The target is a bacterial putative Fis-like DNA-binding protein.

Target sequence: MVNGKKHTSTRKTSARHRDSVVQLRNKPLRDLTGDALRSYFRDLNGHRPNALYDLVLGEVEPPLFEAVLDYTGGNQSRAAEILGLNRATLRKKLKQYELLG

Starting minibinder sequence: MSKAEENLELAEAFMELARSSKDPIEKAMYYFLAALYLRFAYMSDPELFKRAIRSRFEKGQRVYKDPAFWRMLKRLAKDDPELQRIIEEFQ

Predicted starting complex, target first:
Amino acid sequence: MVNGKKHTSTRKTSARHRDSVVQLRNKPLRDLTGDALRSYFRDLNGHRPNALYDLVLGEVEPPLFEAVLDYTGGNQSRAAEILGLNRATLRKKLKQYELLG
Amino acid sequence: MSKAEENLELAEAFMELARSSKDPIEKAMYYFLAALYLRFAYMSDPELFKRAIRSRFEKGQRVYKDPAFWRMLKRLAKDDPELQRIIEEFQ
């Protein structure tokens, strides 16, 4: 019977990159987040995660706040309303992330 | 391909998705995923990461002109003087 081996062909990096982007776009964001975290846990090889909550929040909140501030033209009261946060809470976090200016 | 390079490629893919997204929440979530994979790439092998990122900067890829990327990279470099110097050289 014929060999079941699949030939690995040389493909240009940009074509492979575009295929990856298309497939990522087809997945829900919650699944993509889960994939990233499962990959992180897999790569620990038994080492303990450290400060994971702060690591994840420190990466998710800055781009979220930046995007909403861009949408509101810098209006913090509007951004807080959209985010569902108290205005004082948002301002504290924006200062913490150095996003006030 | 190394884990650091695979994670860096995913970070780049999410940067492209973020740049092309019209929905601000979706855009923010793609930037978040890019930042996570960028950090995982660095954590996997900091020395390989620094060589890989320098090579990408020298090639002038468009994704590395995004101000959001530089903010992500600066957060990674907080305790890494060599990465700080790379950022200063190419920013």

All structures and binding outcomes here are computer predictions, not measurements.

## Mutant 1: Phe32Trp

Phe32, in the binder's second helix, lies against target Thr33, Val56, Glu59 and Val60. Enlarging it to tryptophan is predicted to diminish binding, so the starting sequence remains the working design. Trp32 loses target Val56 while keeping the other contacts, which suggests that the wider ring fits this largely nonpolar patch less well.

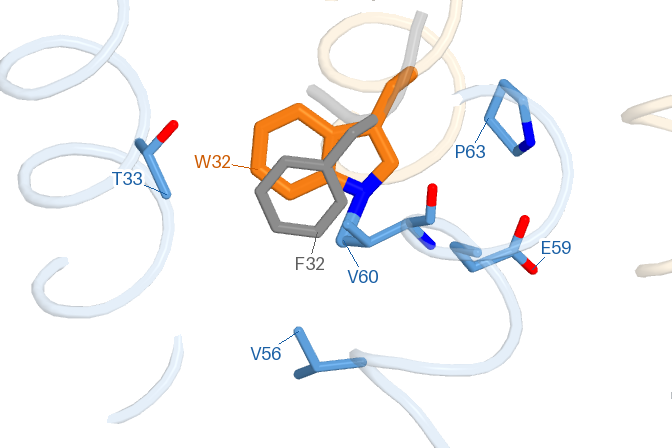
Phe32Trp by target Thr33, Val56, Glu59 and Val60, with the old side chain in gray, the new one in orange and target residues in blue. Here and below, any dashes link polar atoms that lie close in one sampled model; the text goes by what most predictions agree on, which may be fewer bonds.

## Mutant 2: Tyr31Arg + Ala35Gln

In the same helix, Tyr31 rests on target Pro63 and Ala35 on target Glu59. With long polar side chains at both sites, predicted binding is weaker, and the pair is dropped. The mutant cannot be placed reliably on the target, so contacts offer no explanation.

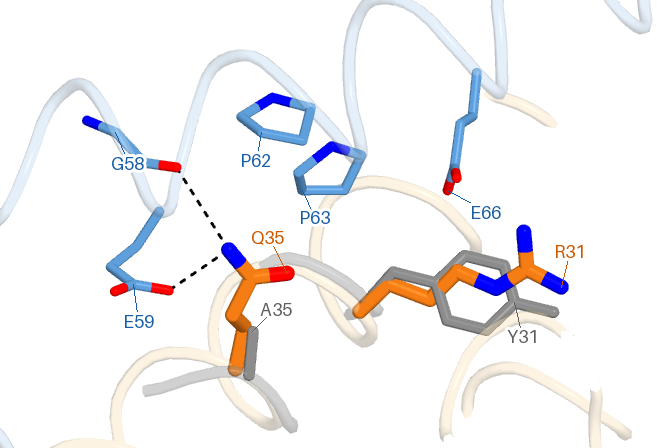
Tyr31Arg + Ala35Gln near target Glu59, Pro62, Pro63 and Glu66.

## Mutant 3: Ala35Gly

This mutation removes the methyl group with which binder Ala35 meets target Glu59. It is predicted to boost binding and enters the working design. Gly35 only grazes the glutamate. Glycine usually costs helix stability, but here it may leave more room for Glu59, the salt-bridge partner of binder Arg39.

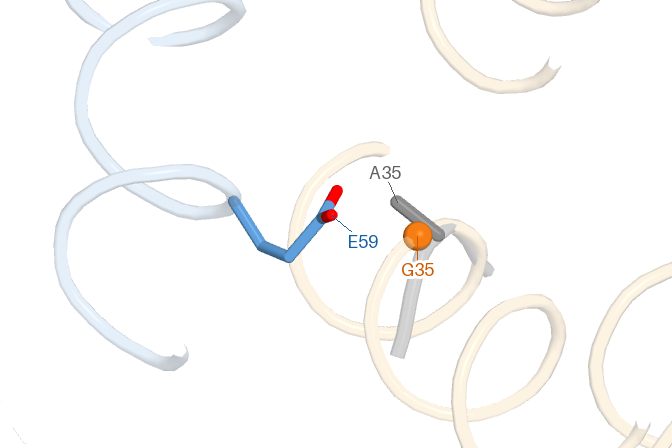
Ala35Gly beside target Glu59.

## Mutant 4: Ala28Gly + Arg39Ile

Along the binder's second helix, Ala28 touches target Pro63, while Arg39 lies against target Leu55 and pairs with Glu59. Predicted binding is much weaker after the double mutation, which is discarded. No dependable bound structure emerges. Isoleucine cannot form a salt bridge and another glycine may loosen the helix, so either change could contribute.

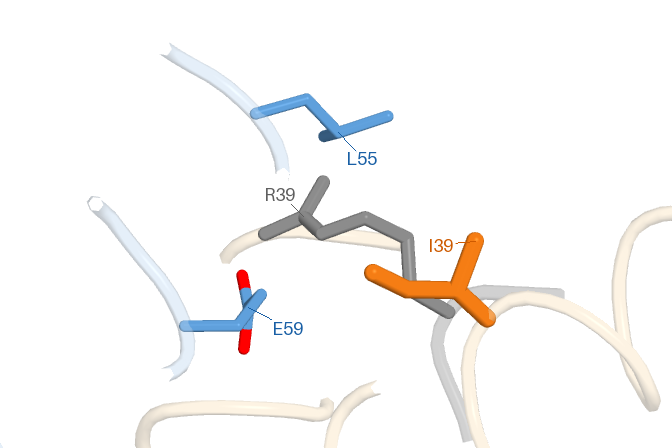
Arg39Ile with target Leu55 and Glu59.

## Mutant 5: Lys3Ile + Gly35Ala

Lys3, in the binder's first helix, forms a salt bridge with target Asp43, and Gly35 skims target Glu59. Replacing the lysine and restoring the alanine leaves predicted binding about the same, and the working design keeps Lys3 and Gly35.

Ile3 touches target Asp43 without the charge pairing, and Ala35 again leans on Glu59. Binder Asn7 and Ser44 gain hydrogen bonds to target Ser39 and Asp43, respectively, and binder Phe40 reaches target Leu55. These gains may offset the return of alanine.

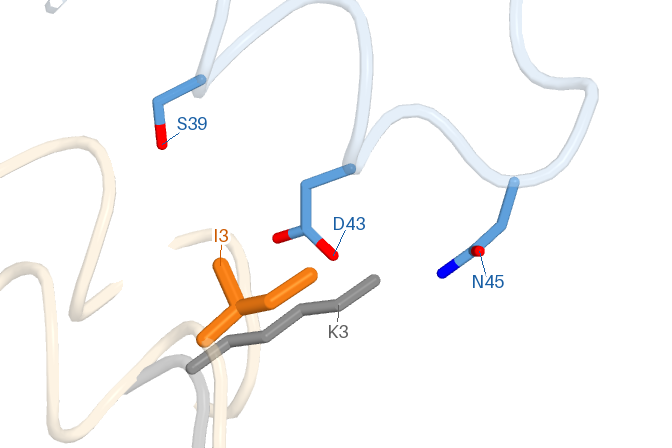
Lys3Ile near target Ser39, Asp43 and Asn45.

## Mutant 6: Ala13Leu + Tyr31Gln

Ala13, in the first helix, scarcely reaches target Val21 and Leu24, while binder Tyr31 sits on target Pro63. Predicted binding is stronger with the two mutations, and both are carried forward.

Leu13 settles against target His17 and Leu24, and Gln31 keeps the proline contact. Target Arg25 gains hydrogen bonds from binder Ser20 and the backbone of binder Leu17, although binder Leu10 loses touch with target Leu24. The larger leucine plausibly fills space that alanine leaves open, but its effect cannot be separated from that of Gln31.

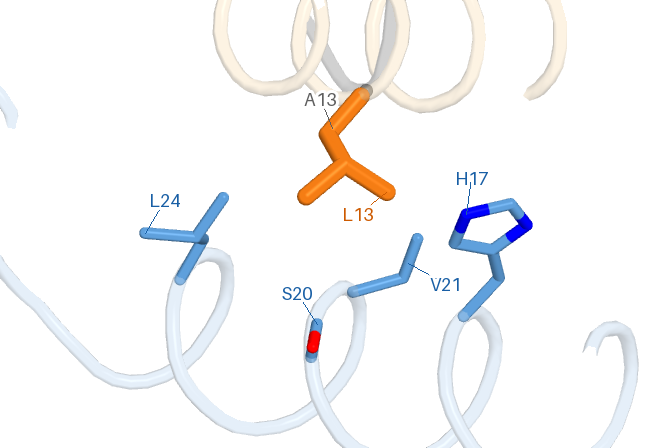
Ala13Leu among target His17, Ser20, Val21 and Leu24.

## Mutant 7: Arg39Met + Phe40Tyr

Binder Arg39 contacts target Leu55 and Glu59, and its neighbor Phe40 meets target Ala36 and Tyr40. Together, these mutations are predicted to diminish binding sharply, and neither is kept.

Met39 holds on to Leu55 but has no charge to offer Glu59. The binder's new tyrosine retains the old ring's contacts, adds target Ser39 and hydrogen-bonds to the backbone of target Ala36, while binder Tyr37 loses its own bond to that backbone. Binder Leu36 and Met43 also part from target Val56 and Leu55. The missing salt bridge is a likely cause, though this rearrangement may matter too.

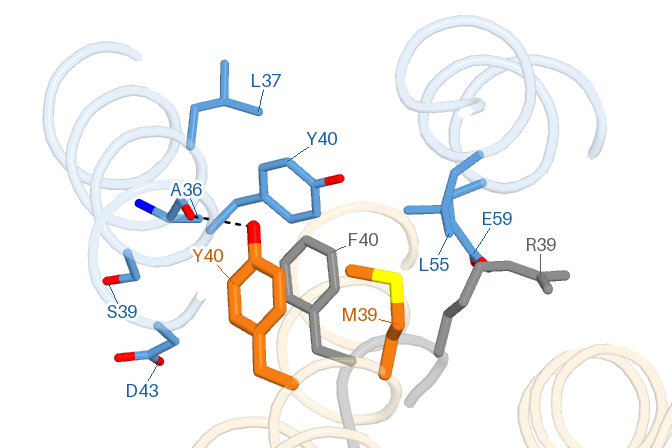
Arg39Met + Phe40Tyr with target Ala36, Ser39, Tyr40, Leu55 and Glu59.

## Mutant 8: Tyr30His + Arg39Val

Histidine replaces binder Tyr30, which touches target Leu29, and valine replaces the arginine spanning target Leu55 and Glu59. The result is far weaker predicted binding, so the working design stands. The bound arrangement is too uncertain to read contacts from, though valine necessarily gives up the salt bridge.

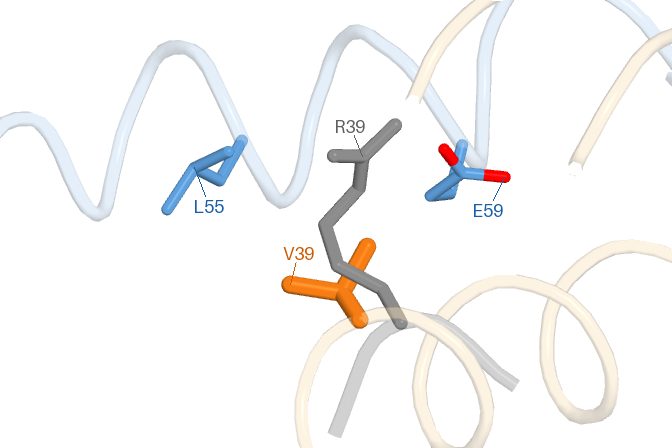
Arg39Val next to target Leu55 and Glu59.

## Mutant 9: Arg39Ala

Here binder Arg39 alone changes, losing the long charged side chain that reaches target Leu55 and Glu59. Predicted binding is much weaker, and the arginine stays. Ala39 makes no lasting contact, and a new hydrogen bond from binder Arg75 to the backbone of target Gly58 does not compensate. This mutant isolates the value of Arg39, which probably comes from combining nonpolar contact with a well-placed positive charge.

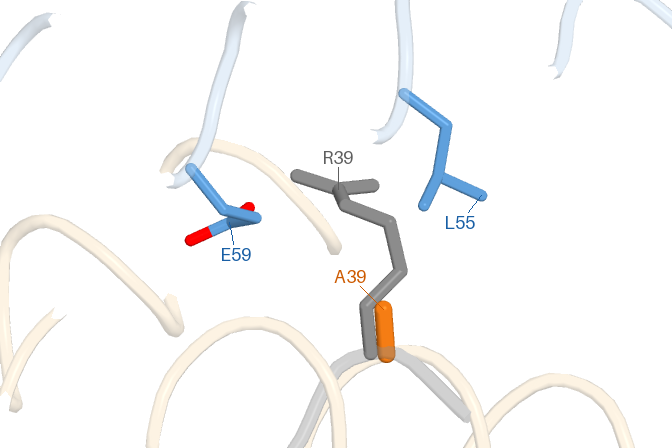
Arg39Ala opposite target Leu55 and Glu59.

## Mutant 10: Glu26Ala + Arg71Glu

Glu26, in the binder's second helix, forms a salt bridge with target Arg25, and Arg71, in the fourth, forms one with target Glu66. Neutralizing the first and reversing the second is predicted to diminish binding greatly, and the mutant is set aside.

Neither new residue engages the target consistently. The backbone bond from binder Leu17 to target Arg25 disappears, as does the contact of binder Gln31 with target Pro63. Lost charge pairing probably explains the drop, perhaps with repulsion between binder Glu71 and target Glu66, but each mutation's share is unknown.

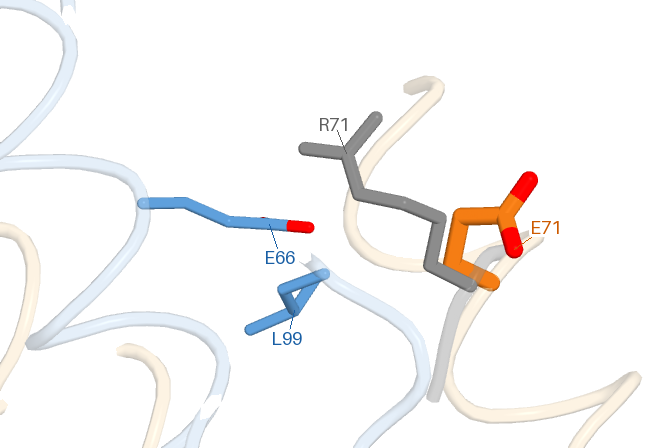
Arg71Glu with target Glu66 and Leu99.

## Mutant 11: Phe14Trp + Pro24Val

Phe14, in the first helix, nestles against target Leu24 and Leu32, while binder Pro24, in the second, brushes target Ala67. Predicted binding hardly moves, and the mutations are not adopted. Trp14 keeps both leucines and Val24 makes fuller contact with Ala67. However, binder Leu13 leaves target Leu24, and binder Leu17 and Ser20 lose their hydrogen bonds to target Arg25, so gains and losses may cancel.

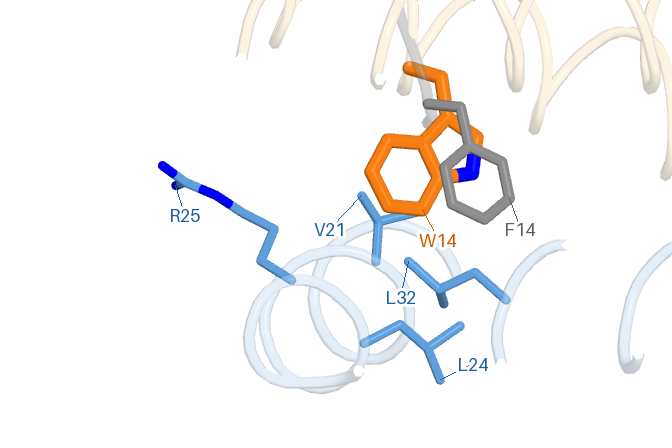
Phe14Trp among target Val21, Leu24, Arg25 and Leu32.

## Mutant 12: Leu10Met + Met29Gly

Leu10, in the first helix, has no persistent target contact in the working design, and Met29, in the second, presses on target Leu29. This pair is predicted to boost binding greatly, and both mutations join the working design.

Met10 reaches target Leu24, whereas Gly29 makes only faint contact with target Leu29. The hydrogen bonds from binder Leu17 to target Arg25 and from binder Tyr37 to target Ala36 are lost. A flexible methionine may suit the nonpolar surface at Leu24, and less bulk at binder position 29 may let the helix seat better. The contacts alone do not explain so large a gain, and neither mutation is tested singly.

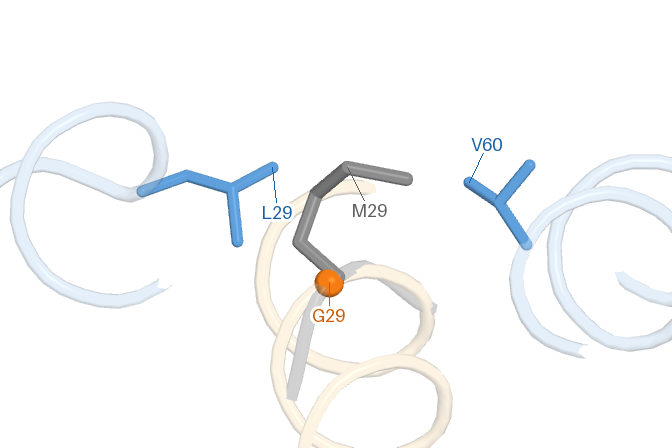
Met29Gly near target Leu29 and Val60.

## Mutant 13: Tyr30Met + Phe32Ile

Binder Tyr30 now only skirts target Leu24, Arg25 and Leu32, while binder Phe32 is surrounded by target Leu29, Thr33, Val56, Glu59 and Val60. With both rings replaced, predicted binding is far weaker, so the rings are retained.

Met30 just grazes target Leu32, and Ile32 touches only target Val60 and Pro63. Binder Leu13 loses target His17, although binder Arg75 gains a salt bridge to target Glu59. The likeliest reading is that the shorter, branched isoleucine underfills the phenylalanine's site, but Tyr30Met may contribute.

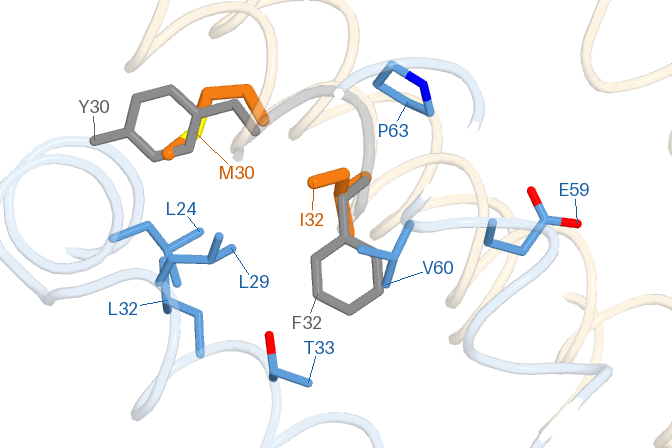
Tyr30Met + Phe32Ile with target Leu29, Leu32, Thr33, Val60 and Pro63.

## Mutant 14: Lys59Gln + Gln61Gly

Neither Lys59, in the binder's third helix, nor Gln61, in the adjoining loop, keeps in touch with the target. Predicted binding is essentially unchanged by mutating them, and the working design stays as it is. The replacements do not engage the target either, which probably accounts for the neutral result.

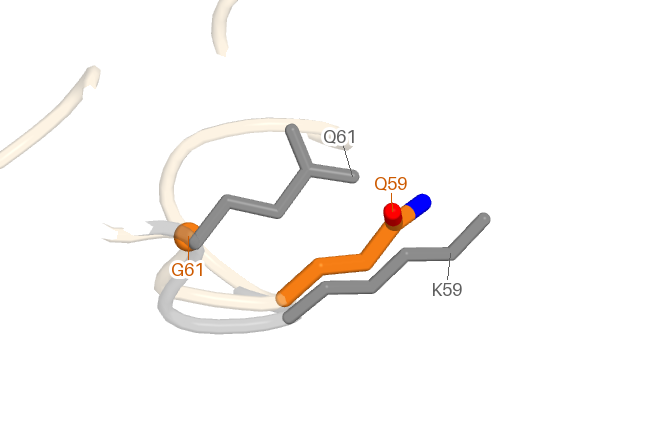
Lys59Gln + Gln61Gly, with no target residue near enough to draw.

## Mutant 15: Gln31Tyr + Gly35Lys

Binder Gln31, which rests on target Pro63, reverts to tyrosine, and Gly35, at the edge of target Glu59, becomes lysine. Much weaker predicted binding rules the pair out.

Lys35 does form a salt bridge with Glu59, but Tyr31 finds no stable partner. Binder Ala28, Arg71 and Arg75 also lose target Pro63, Glu66 and Pro62, respectively. A long side chain at binder position 35 may push this stretch of the target away, costing more than the new salt bridge provides.

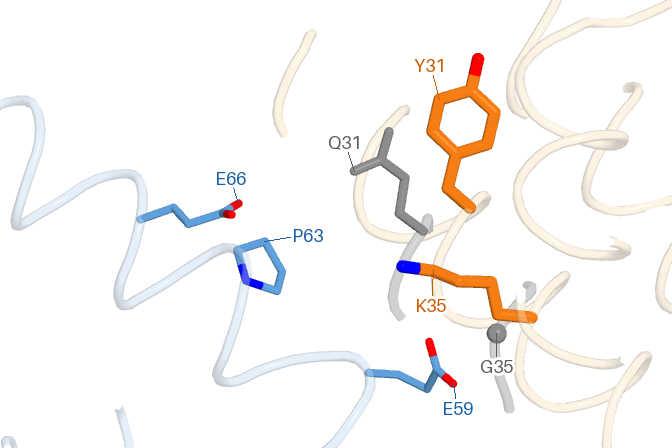
Gln31Tyr + Gly35Lys by target Glu59, Pro63 and Glu66.

## Mutant 16: Gly35Thr + Arg71Asn

Binder Gly35 lightly contacts target Glu59, and binder Arg71 pairs with target Glu66. Changing them to threonine and asparagine is predicted to diminish binding substantially, and neither goes forward.

Thr35 leans on Glu59, while Asn71 falls out of contact. Binder Ala28 and Gln31 lose target Pro63, and binder Arg75 loses target Pro62. The resemblance to the previous mutant again suggests crowding at position 35, though removing Arg71 could also be responsible.

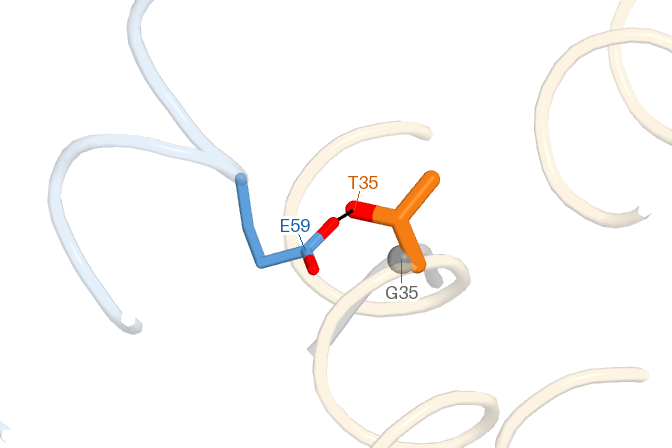
Gly35Thr alongside target Glu59.

## Mutant 17: Ala11Phe + Phe14Tyr

In the binder's first helix, Ala11 has no regular target partner, and Phe14 contacts target Leu24 and Leu32. Predicted binding stays about level, and the pair is not taken up. Phe11 remains uninvolved, Tyr14 keeps both leucines, and binder Arg75 gains a salt bridge to target Glu59. As with tryptophan, another aromatic ring at position 14 seems to do the same job.

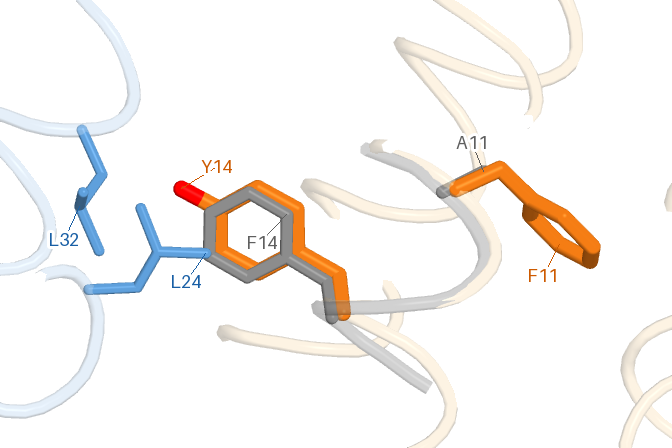
Ala11Phe + Phe14Tyr with target Leu24 and Leu32.

## The resulting design

Mutant 12 is the best overall, with far stronger predicted binding than the starting design and a confidently modelled interface. It carries Leu10Met + Ala13Leu + Met29Gly + Tyr31Gln + Ala35Gly.

Final sequence: MSKAEENLEMAELFMELARSSKDPIEKAGYQFLAGLYLRFAYMSDPELFKRAIRSRFEKGQRVYKDPAFWRMLKRLAKDDPELQRIIEEFQ

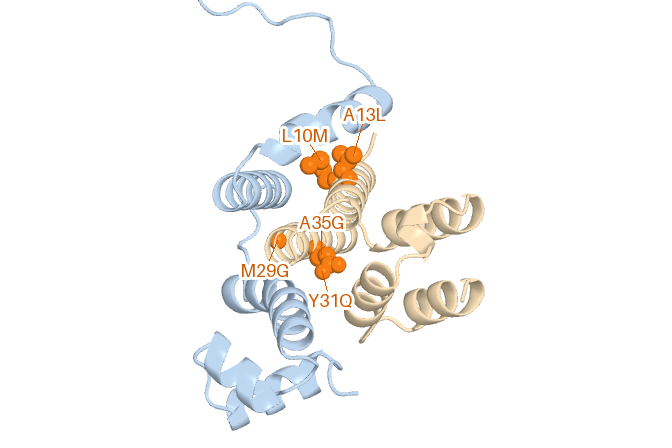
The final complex, with the target in pale blue, the binder in pale orange and side chains that differ from the start as orange spheres.

## What the target wants

The predictions favor a nonpolar binder face supported by positive charges that meet the target's acidic residues. The clearest requirements lie in the second helix: phenylalanine at 32, against target Leu29, Thr33, Val56, Glu59 and Val60, and arginine at 39, reaching target Leu55 and Glu59. Binder Leu33, Leu36, Tyr37, Phe40 and Met43 extend that face. Binder Arg71, paired with target Glu66, also looks worth keeping, although it is only ever changed alongside another residue.

On the first helix, the favored design sets Met10 against target Leu24 and Leu13 against target His17. Phenylalanine, tyrosine and tryptophan all appear acceptable at binder position 14. On the second helix, the predictions favor glycine at 35, with alanine tolerated in one combination, while Gly29 and Gln31 each have support only as part of a pair.

They argue against replacing binder Arg39, swapping Phe32 for a larger ring or a shorter branched chain, and removing the Glu26 and Arg71 salt bridges together. Side chains larger than alanine at binder position 35 are also best avoided: every mutant carrying one has weaker predicted binding, though each has a second mutation as well.